# A minibinder on the surface of a transcriptional repressor

Our starting design was a 93-residue minibinder that laid its second and third helices against a transcriptional repressor from Actinomycetota. Every structure and binding outcome here was computed rather than measured.

The target, possibly one domain of the protein: MGEDLHRAVADRLDLDGQRYTSGRRTLVETLVGATRPLTAAEVVTESDLSQSSAYRNLSVLEGAGVVHRVSGTDEFARFELAEDLTDHHHHHLICESCGVVRDFTVPDALEESVDALASQVARSAGFEVRDHRLDLFGHCADCRSATQV

The starting binder: RRPRRMTRREAREIERYFSEFLEQRYDDVYRRNRRRRGGGDDDDDDDELEDEIALELFQNAERTIRRKFGPFSQDDIMLLFMRVFERFLRRRR

Predicted structure:
């Protein structure tokens, strides 16, 4: 997994005319270790890269399709590895009050049901469907506690 | 005083400013930073040079952005700058 991941990242960067530098490798390793999409500031803290290095490298990795931006409801963009590099479907819970973004996965049987639905919709629409994402919007536990009567 | 999200229109205006700023300032900053480093041939040395150039240019450009365009988060401004910077570098290849 780790060696295969870094090879796949290097190949994508090479296709985009970019090098897989040690700073970019460190950033990828930081995102692999994360259990949720990270803000740019969190990447700086977790990677121990300089701020300019982290932000520039995020931009390069995003441009090459290695990293995807996840938009929450707050002012901070969040970043995670592209799903096809990790071989997992990660879905998002997004708090509309505080903007926190959390990953969740579903059992394989439920993913198969979603895939079947996507295939049926694609056939009726004449569409080629290559992927899906499920973003669930609501309020996290902390925000629910603050607003419950 | 609290930072807010850029609208799409604001982001385009700021991108235009950054593009013009880079056209005017990049070469001087590049030459100055290249002289300091003495010209390494390592991939990591080149990346470190571009990081130093990007930081210097961002610090100068950000001061104007804060004065002219209002209180956006520094993270949003820096991420936007780095996207424009990478686009600028690609066009020059």
């Amino acid at each position: 997994m780790g060696e295969d991941l870094h090879r796949a990242v290097a190949d994508r960067l090479d296709l985009d005319g970019q090098r897989y530098t040690s700073g970019r490798r460190t950033l990828v390793e930081t995102l692999v270790g994360a259990t949720r999409p990270l803000t740019a500031a969190e990447v700086v803290t977790e990677s121990d890269l300089s701020q300019s290095s982290a932000y520039r490298n995020l931009s390069v990795l995003e441009g090459a399709g290695v990293v995807h931006r996840v938009s929450g409801t707050d002012e901070f963009a969040r970043f995670e590895l592209a799903e096809d590099l990790t071989d997992h479907h990660h879905h998002h819970l997004i708090c509309e009050s505080c903007g926190v973004v959390r990953d969740f996965t579903v059992p394989d049987a439920l993913e198969e049901s979603v895939d079947a639905l996507a295939s049926q919709v694609a056939r009726s629409a004449g569409f080629e469907v290559r992927d899906h994402r499920l973003d669930l919007f609501g309020h996290c536990a902390d925000c629910r506690s603050a607003t419950q009567v | 005083r609290r930072p807010r999200r850029m609208t799409r229109r604001e982001a385009r205006e700021i991108e235009r400013y950054f593009s013009e700023f880079l056209e005017q300032r990049y070469d001087d900053v590049y030459r100055r930073n290249r002289r300091r480093r003495g010209g390494g041939d390592d991939d990591d040395d080149d990346d470190e040079l571009e990081d130093e150039i990007a930081l210097e240019l961002f610090q100068n450009a950000e001061r104007t952005i804060r004065r002219k365009f209002g209180p956006f988060s520094q993270d949003d401004i820096m991420l936007l700058f780095m996207r424009v910077f990478e686009r600028f570098l690609r066009r020059r290849r």

On binder helix 2, Asp43, Asp47 and Asp51 formed salt bridges with a group of target arginines, Arg19, Arg24 and Arg56. On helix 3, Asp75, Met78, Leu79 and Met82 gathered around the target's Tyr55. Each step changed the best binder so far, which I'll call the parent sequence, and only improvements were carried forward.

## Helix 3 and the N-terminal loop

In step 1, predicted affinity for the target after Asp75Ser and Leu79Val was sharply reduced. Serine kept the hydrogen bond to target Tyr55, but the shorter valine lost target Ala40 and Phe79. Leucine's reach may have mattered, as may aspartate's charge.

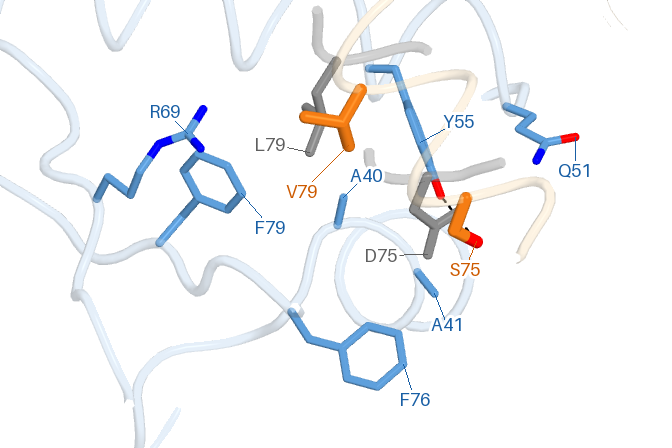
Leu79Val and Asp75Ser near target Ala40, Tyr55 and Phe79, with old side chains gray, new ones orange and target residues blue. Here and below, any dashes link polar atoms that lie close in one sampled model; the discussion ignores those that don't recur across predictions.

It was Pro3Asn and Phe85Ser that came next, and predicted binding worsened greatly. The proline had only grazed target Glu75, whereas the phenylalanine had rested against target Arg56. The variant could not be placed reliably, so blaming the lost ring is only an inference.

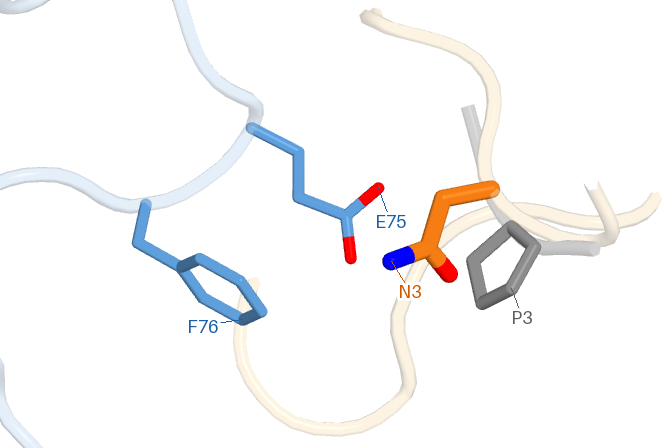
Pro3Asn near target Glu75 and Phe76, with the variant laid onto the parent's pose.

In step 3, the Arg5Pro, Asp51Ser variant's modelled binding paralleled the parent's. Proline gave up hydrogen bonds to the target backbone at Gly72 and Asp74, while serine traded a salt bridge with target Arg56 for a hydrogen bond. Either those losses mattered little or the changes offset each other.

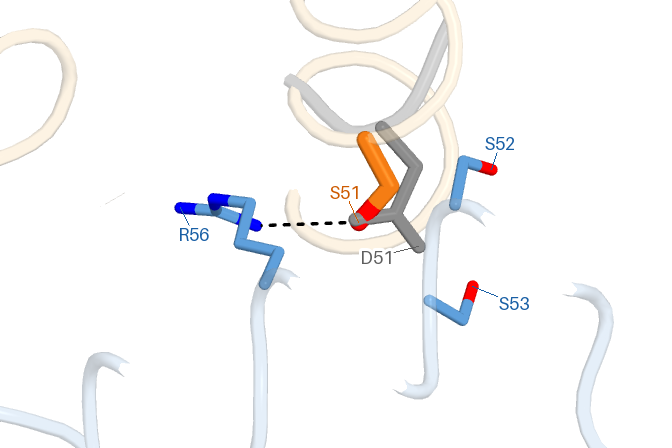
Asp51Ser beside target Ser52, Ser53 and Arg56.

Expected affinity after Arg5Lys and Ala54Val, step 4, fell steeply. The arginine had held the target loop around Gly72, and the alanine had brushed target Arg56. No dependable pose emerged, but since proline had been tolerated at position 5, crowding by valine seemed plausible.

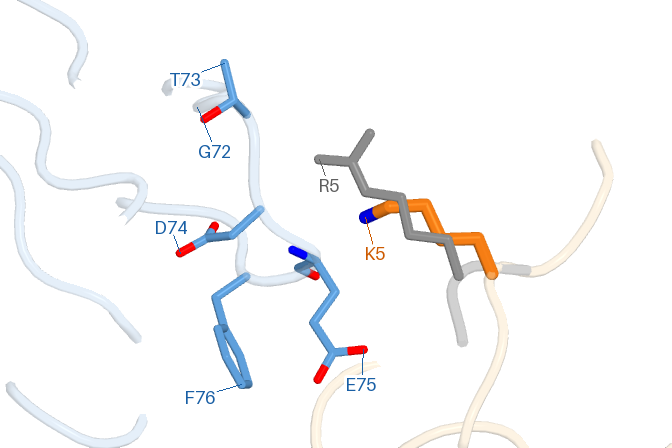
Arg5Lys by the target loop from Gly72 to Phe76.

## The acidic side chains of helices 2 and 3

Step 5 concerned Asp47Tyr and Asp75Met, and computed binding worsened. Tyrosine packed against target Arg19, Thr21 and Arg24 but forfeited salt bridges to Arg24 and Arg56. Methionine lost the hydrogen bond to target Tyr55. Added packing apparently could not replace these polar contacts.

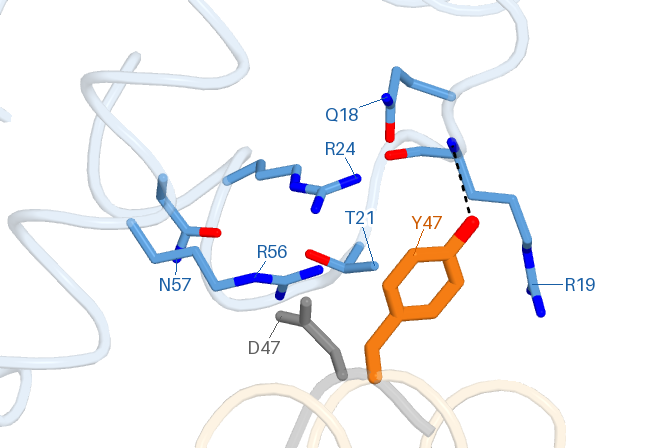
Asp47Tyr among target Arg19, Thr21, Arg24 and Arg56.

In step 6, the Gly39Arg, Asp51Ser, Glu52Asp variant outperformed the parent in predicted binding and became the new parent sequence. Only the serine made steady contact, packing against target Ser52 and hydrogen-bonding to target Arg56. It had done the same in step 3, so the contacts left the gain unexplained.

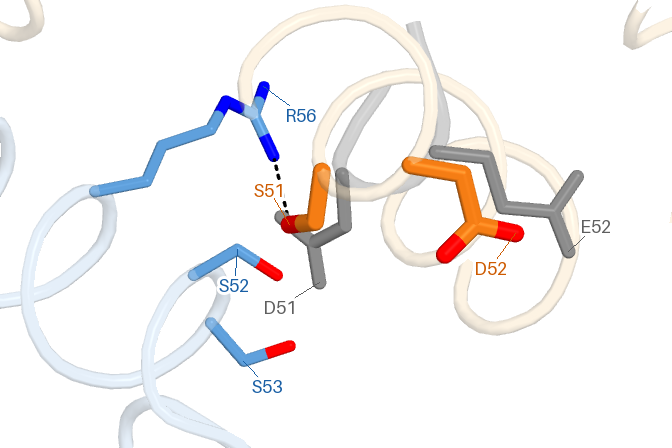
Asp51Ser and Glu52Asp near target Ser52, Ser53 and Arg56.

Modelled affinity after Ser51Asp and Asp75Tyr, step 7, was greatly reduced. The restored aspartate regained its salt bridge to target Arg56, and tyrosine lay against target Ala41, Tyr55 and Phe76. The hydrogen bond to Tyr55 vanished, however, and once again a setback accompanied the removal of binder Asp75.

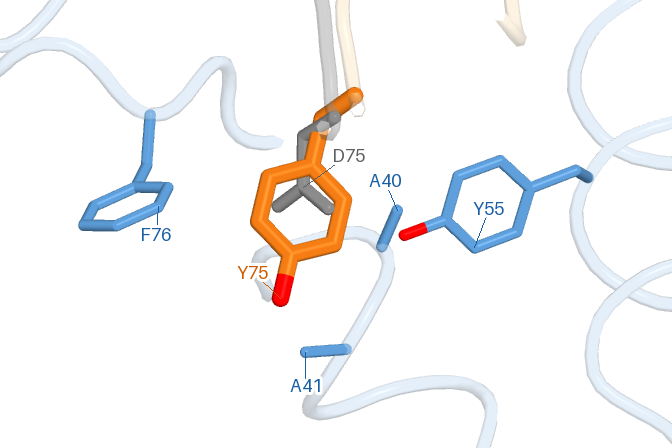
Asp75Tyr near target Ala41, Tyr55 and Phe76.

## Around the target's Arg56

It was Glu50Ser and Arg90Met that made up step 8, and predicted binding held. Position 50 stayed at the fringe of target Arg56. Methionine surrendered a salt bridge and a backbone hydrogen bond to target Asp16, perhaps balanced by a new bridge between binder Arg2 and target Glu75.

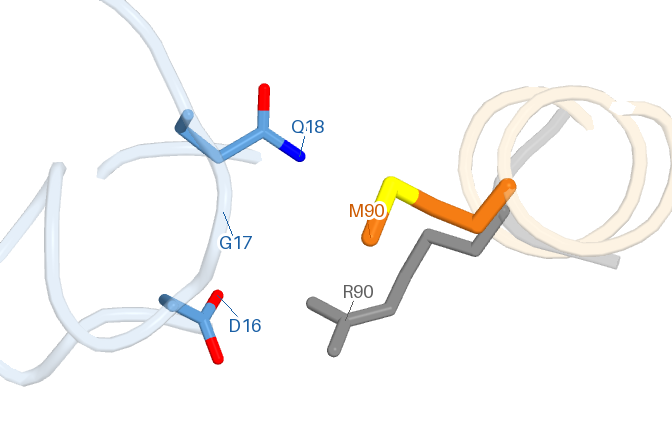
Arg90Met beside target Asp16, Gly17 and Gln18.

The Glu50Leu, Met78Val variant of step 9 surpassed the parent in computed binding, and both changes were kept. Leucine packed against target Arg56, which glutamate had only skimmed. Valine retained target Tyr55 while releasing Gln51 and Ser52. An arginine offers a hydrocarbon stem as well as a charge, which may have suited leucine, though neither change was tested alone.

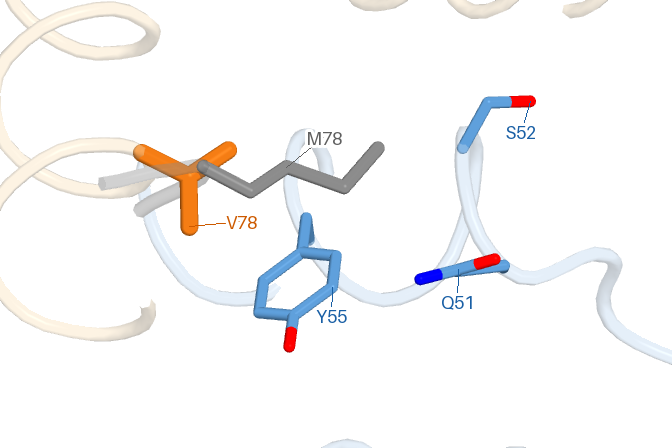
Met78Val near target Gln51, Ser52 and Tyr55.

Predicted affinity after Leu55Phe and Glu86Asp, step 10, was essentially unchanged. Phenylalanine extended leucine's contact with target Ser52 to Gln51 and Tyr55. The shorter acid kept its salt bridge to target Arg56 but lost Gln18 and Val60, so gains and losses may have cancelled.

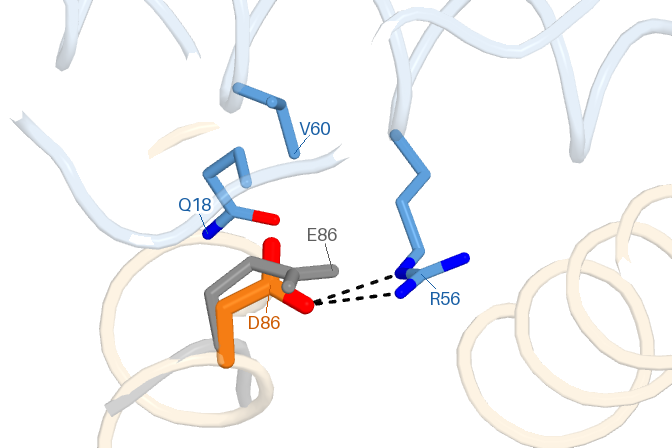
Glu86Asp among target Gln18, Arg56 and Val60.

Step 11 brought Arg5Asp and Leu89Met, and modelled binding stayed level. The old side chains had merely brushed target Ser71 and Arg56, respectively, and the new ones found no lasting partner. There was apparently little to lose.

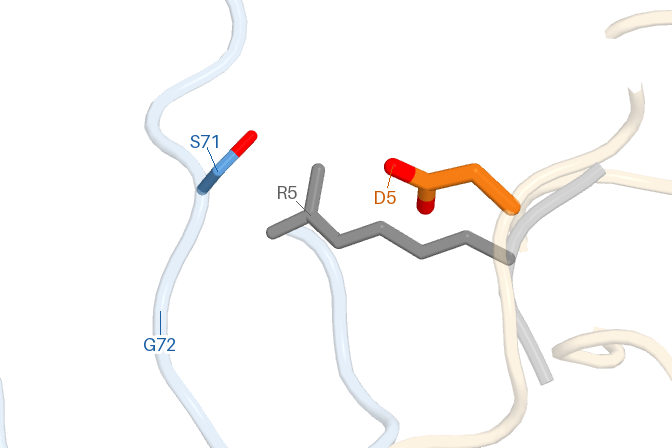
Arg5Asp near target Ser71 and Gly72.

## Facing the target's Ser52 and Ser53

In step 12, the Arg5Met, Glu48Asp, Ser51Gly variant's predicted binding fell far below the parent's. Position 5 remained peripheral, and aspartate preserved the hydrogen bond to target Ser53. Glycine, though, lost serine's packing against target Ser52 and Arg56 and its hydrogen bond to the latter. Since glycine also tends to destabilize helices, it was the likeliest cause.

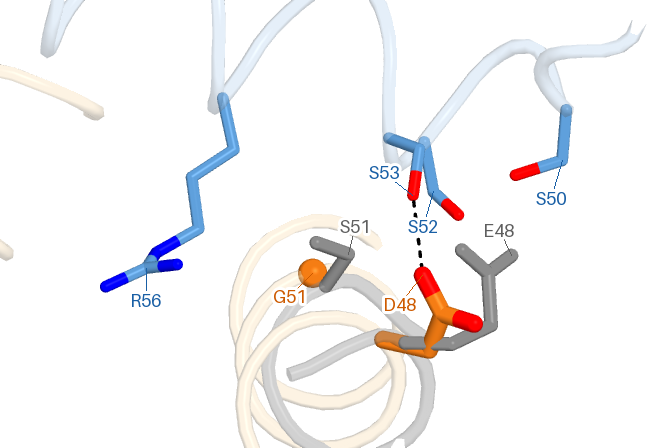
Ser51Gly and Glu48Asp beside target Ser52, Ser53 and Arg56.

Computed affinity after Glu48Gln and Asp52Arg, step 13, was reduced. In the parent sequence, these acids had hydrogen-bonded to target Ser53 and Ser52, respectively, and neither replacement held a contact. Removing negative charge near an arginine-rich surface may have added to the cost.

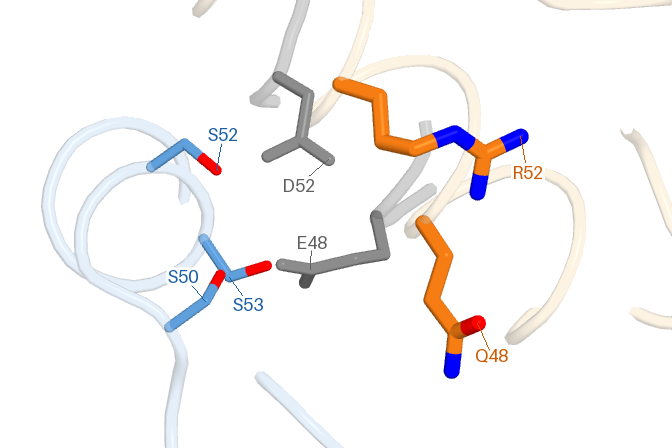
Glu48Gln and Asp52Arg near target Ser50, Ser52 and Ser53.

It was Leu55Phe and Gln74Phe that followed in step 14, and predicted binding improved, giving a new parent sequence. Binder Phe55 covered target Gln51 as well as Ser52, while binder Phe74 reached target Tyr55 from a previously unengaged position. Leu55Phe had brought no net gain in step 10, which pointed toward Phe74 without isolating it.

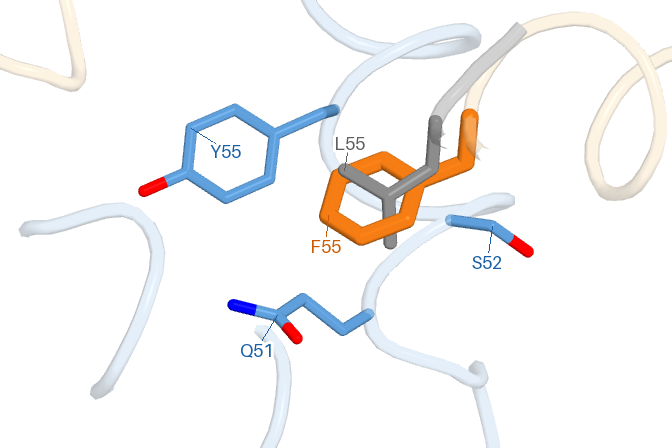
Leu55Phe beside target Gln51, Ser52 and Tyr55.

## Along helix 3

In step 15, the Leu22Ile, Ser73Ala, Glu86Asp variant roughly matched the parent in modelled binding. Position 22 had no stable contact either way, and alanine settled against target Glu75, which serine had grazed. Aspartate lost all of glutamate's contacts with target Gln18, Arg56 and Val60, suggesting that these were dispensable or compensated elsewhere.

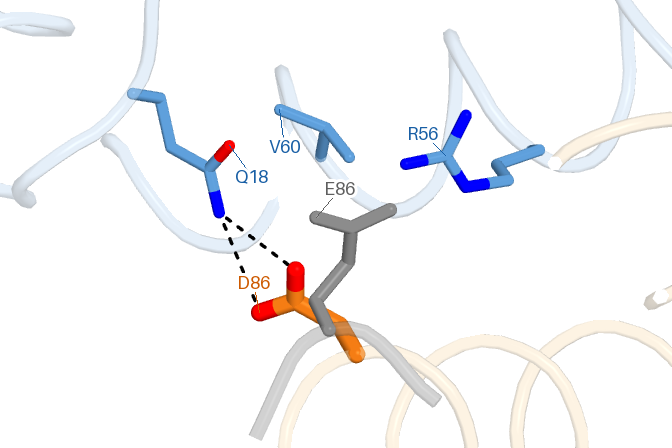
Glu86Asp with target Gln18, Arg56 and Val60.

Expected affinity after Arg2Tyr and Leu79Lys, step 16, declined. Tyrosine gave up only a glancing contact with target Thr73. Lysine gained a salt bridge to target Glu62, but abandoned Tyr55 and Phe79 and brought its positive charge close to target Arg69. As in step 1, the site seemed to prefer leucine.

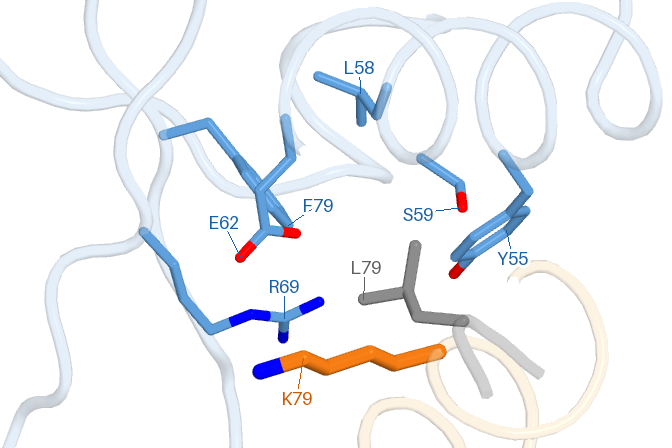
Leu79Lys among target Tyr55, Glu62, Arg69 and Phe79.

## From helix 2 to the N-terminus

Step 17 introduced Asp47Ser and Glu48Asp, and computed binding held. Serine lost the salt bridges to target Arg24 and Arg56 but still hydrogen-bonded to Arg56, unlike the tyrosine of step 5. That link may have sufficed. Position 48 only skimmed target Ser53 before and after.

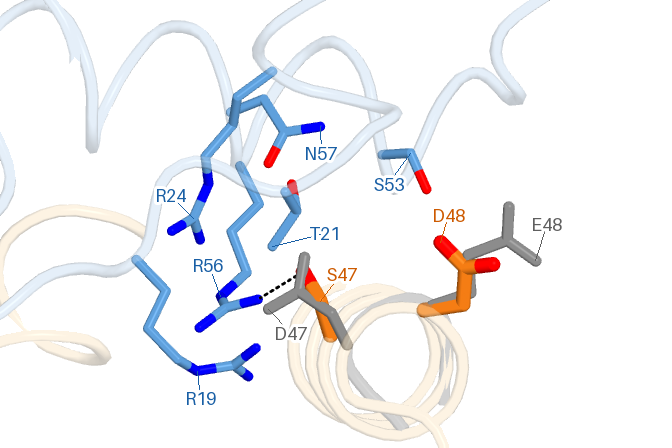
Asp47Ser and Glu48Asp near target Arg24, Ser53 and Arg56.

In step 18, the Arg1Gly, Phe21Ala variant's predicted binding paralleled the parent's. Neither position engaged the target steadily in either form, which fitted that result.

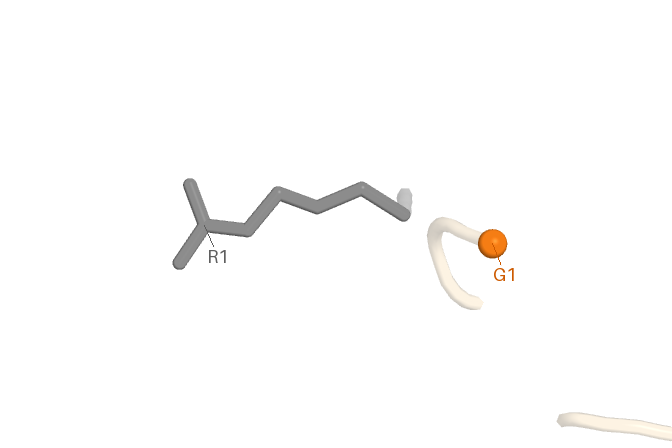
Arg1Gly, with no target residue close enough to be drawn.

## The whole interface

The best design came from step 14, and its predicted binding was far better than the starting design's, with a confidently modelled interface. It carried Gly39Arg, Glu50Leu, Asp51Ser, Glu52Asp, Leu55Phe, Gln74Phe and Met78Val.

Its sequence: RRPRRMTRREAREIERYFSEFLEQRYDDVYRRNRRRRGRGDDDDDDDELLSDIAFELFQNAERTIRRKFGPFSFDDIVLLFMRVFERFLRRRR

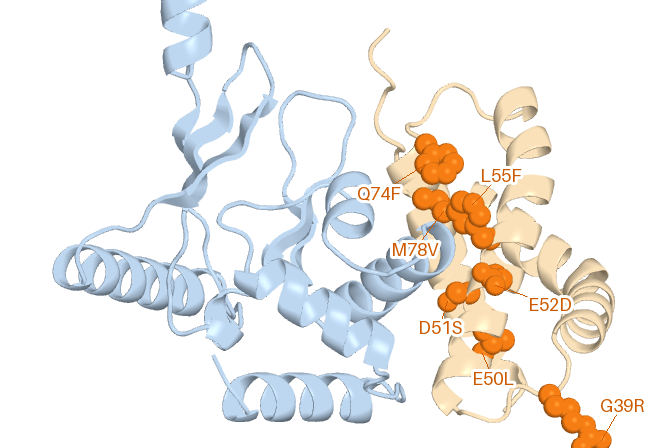
The final complex, with the target pale blue, the binder pale orange and side chains that differ from the start as orange spheres.

So what did this target want? Because changes always came in groups, the lessons are inferences. The predictions favored hydrophobic side chains around target Tyr55, supplied by binder Phe74, Val78, Leu79 and Met82, with Asp75 adding a hydrogen bond and Phe55 covering target Gln51 and Ser52. At target Arg56, they favored a binder with serine at 51, phenylalanine at 85 and a small hydrogen-bonding residue, aspartate or serine, at 47. Acids at binder positions 48 and 52 suited the target's serines.

The predictions went against variants that replaced binder Asp75, shortened or charged Leu79, stripped the ring from 85 or removed the acids at 48 and 52, and against those with tyrosine at 47, glycine at 51 or valine at 54. Several salt bridges appeared expendable, so the favored binder was above all one that surrounded the target's Tyr55 and held its Arg56 through both packing and hydrogen bonds.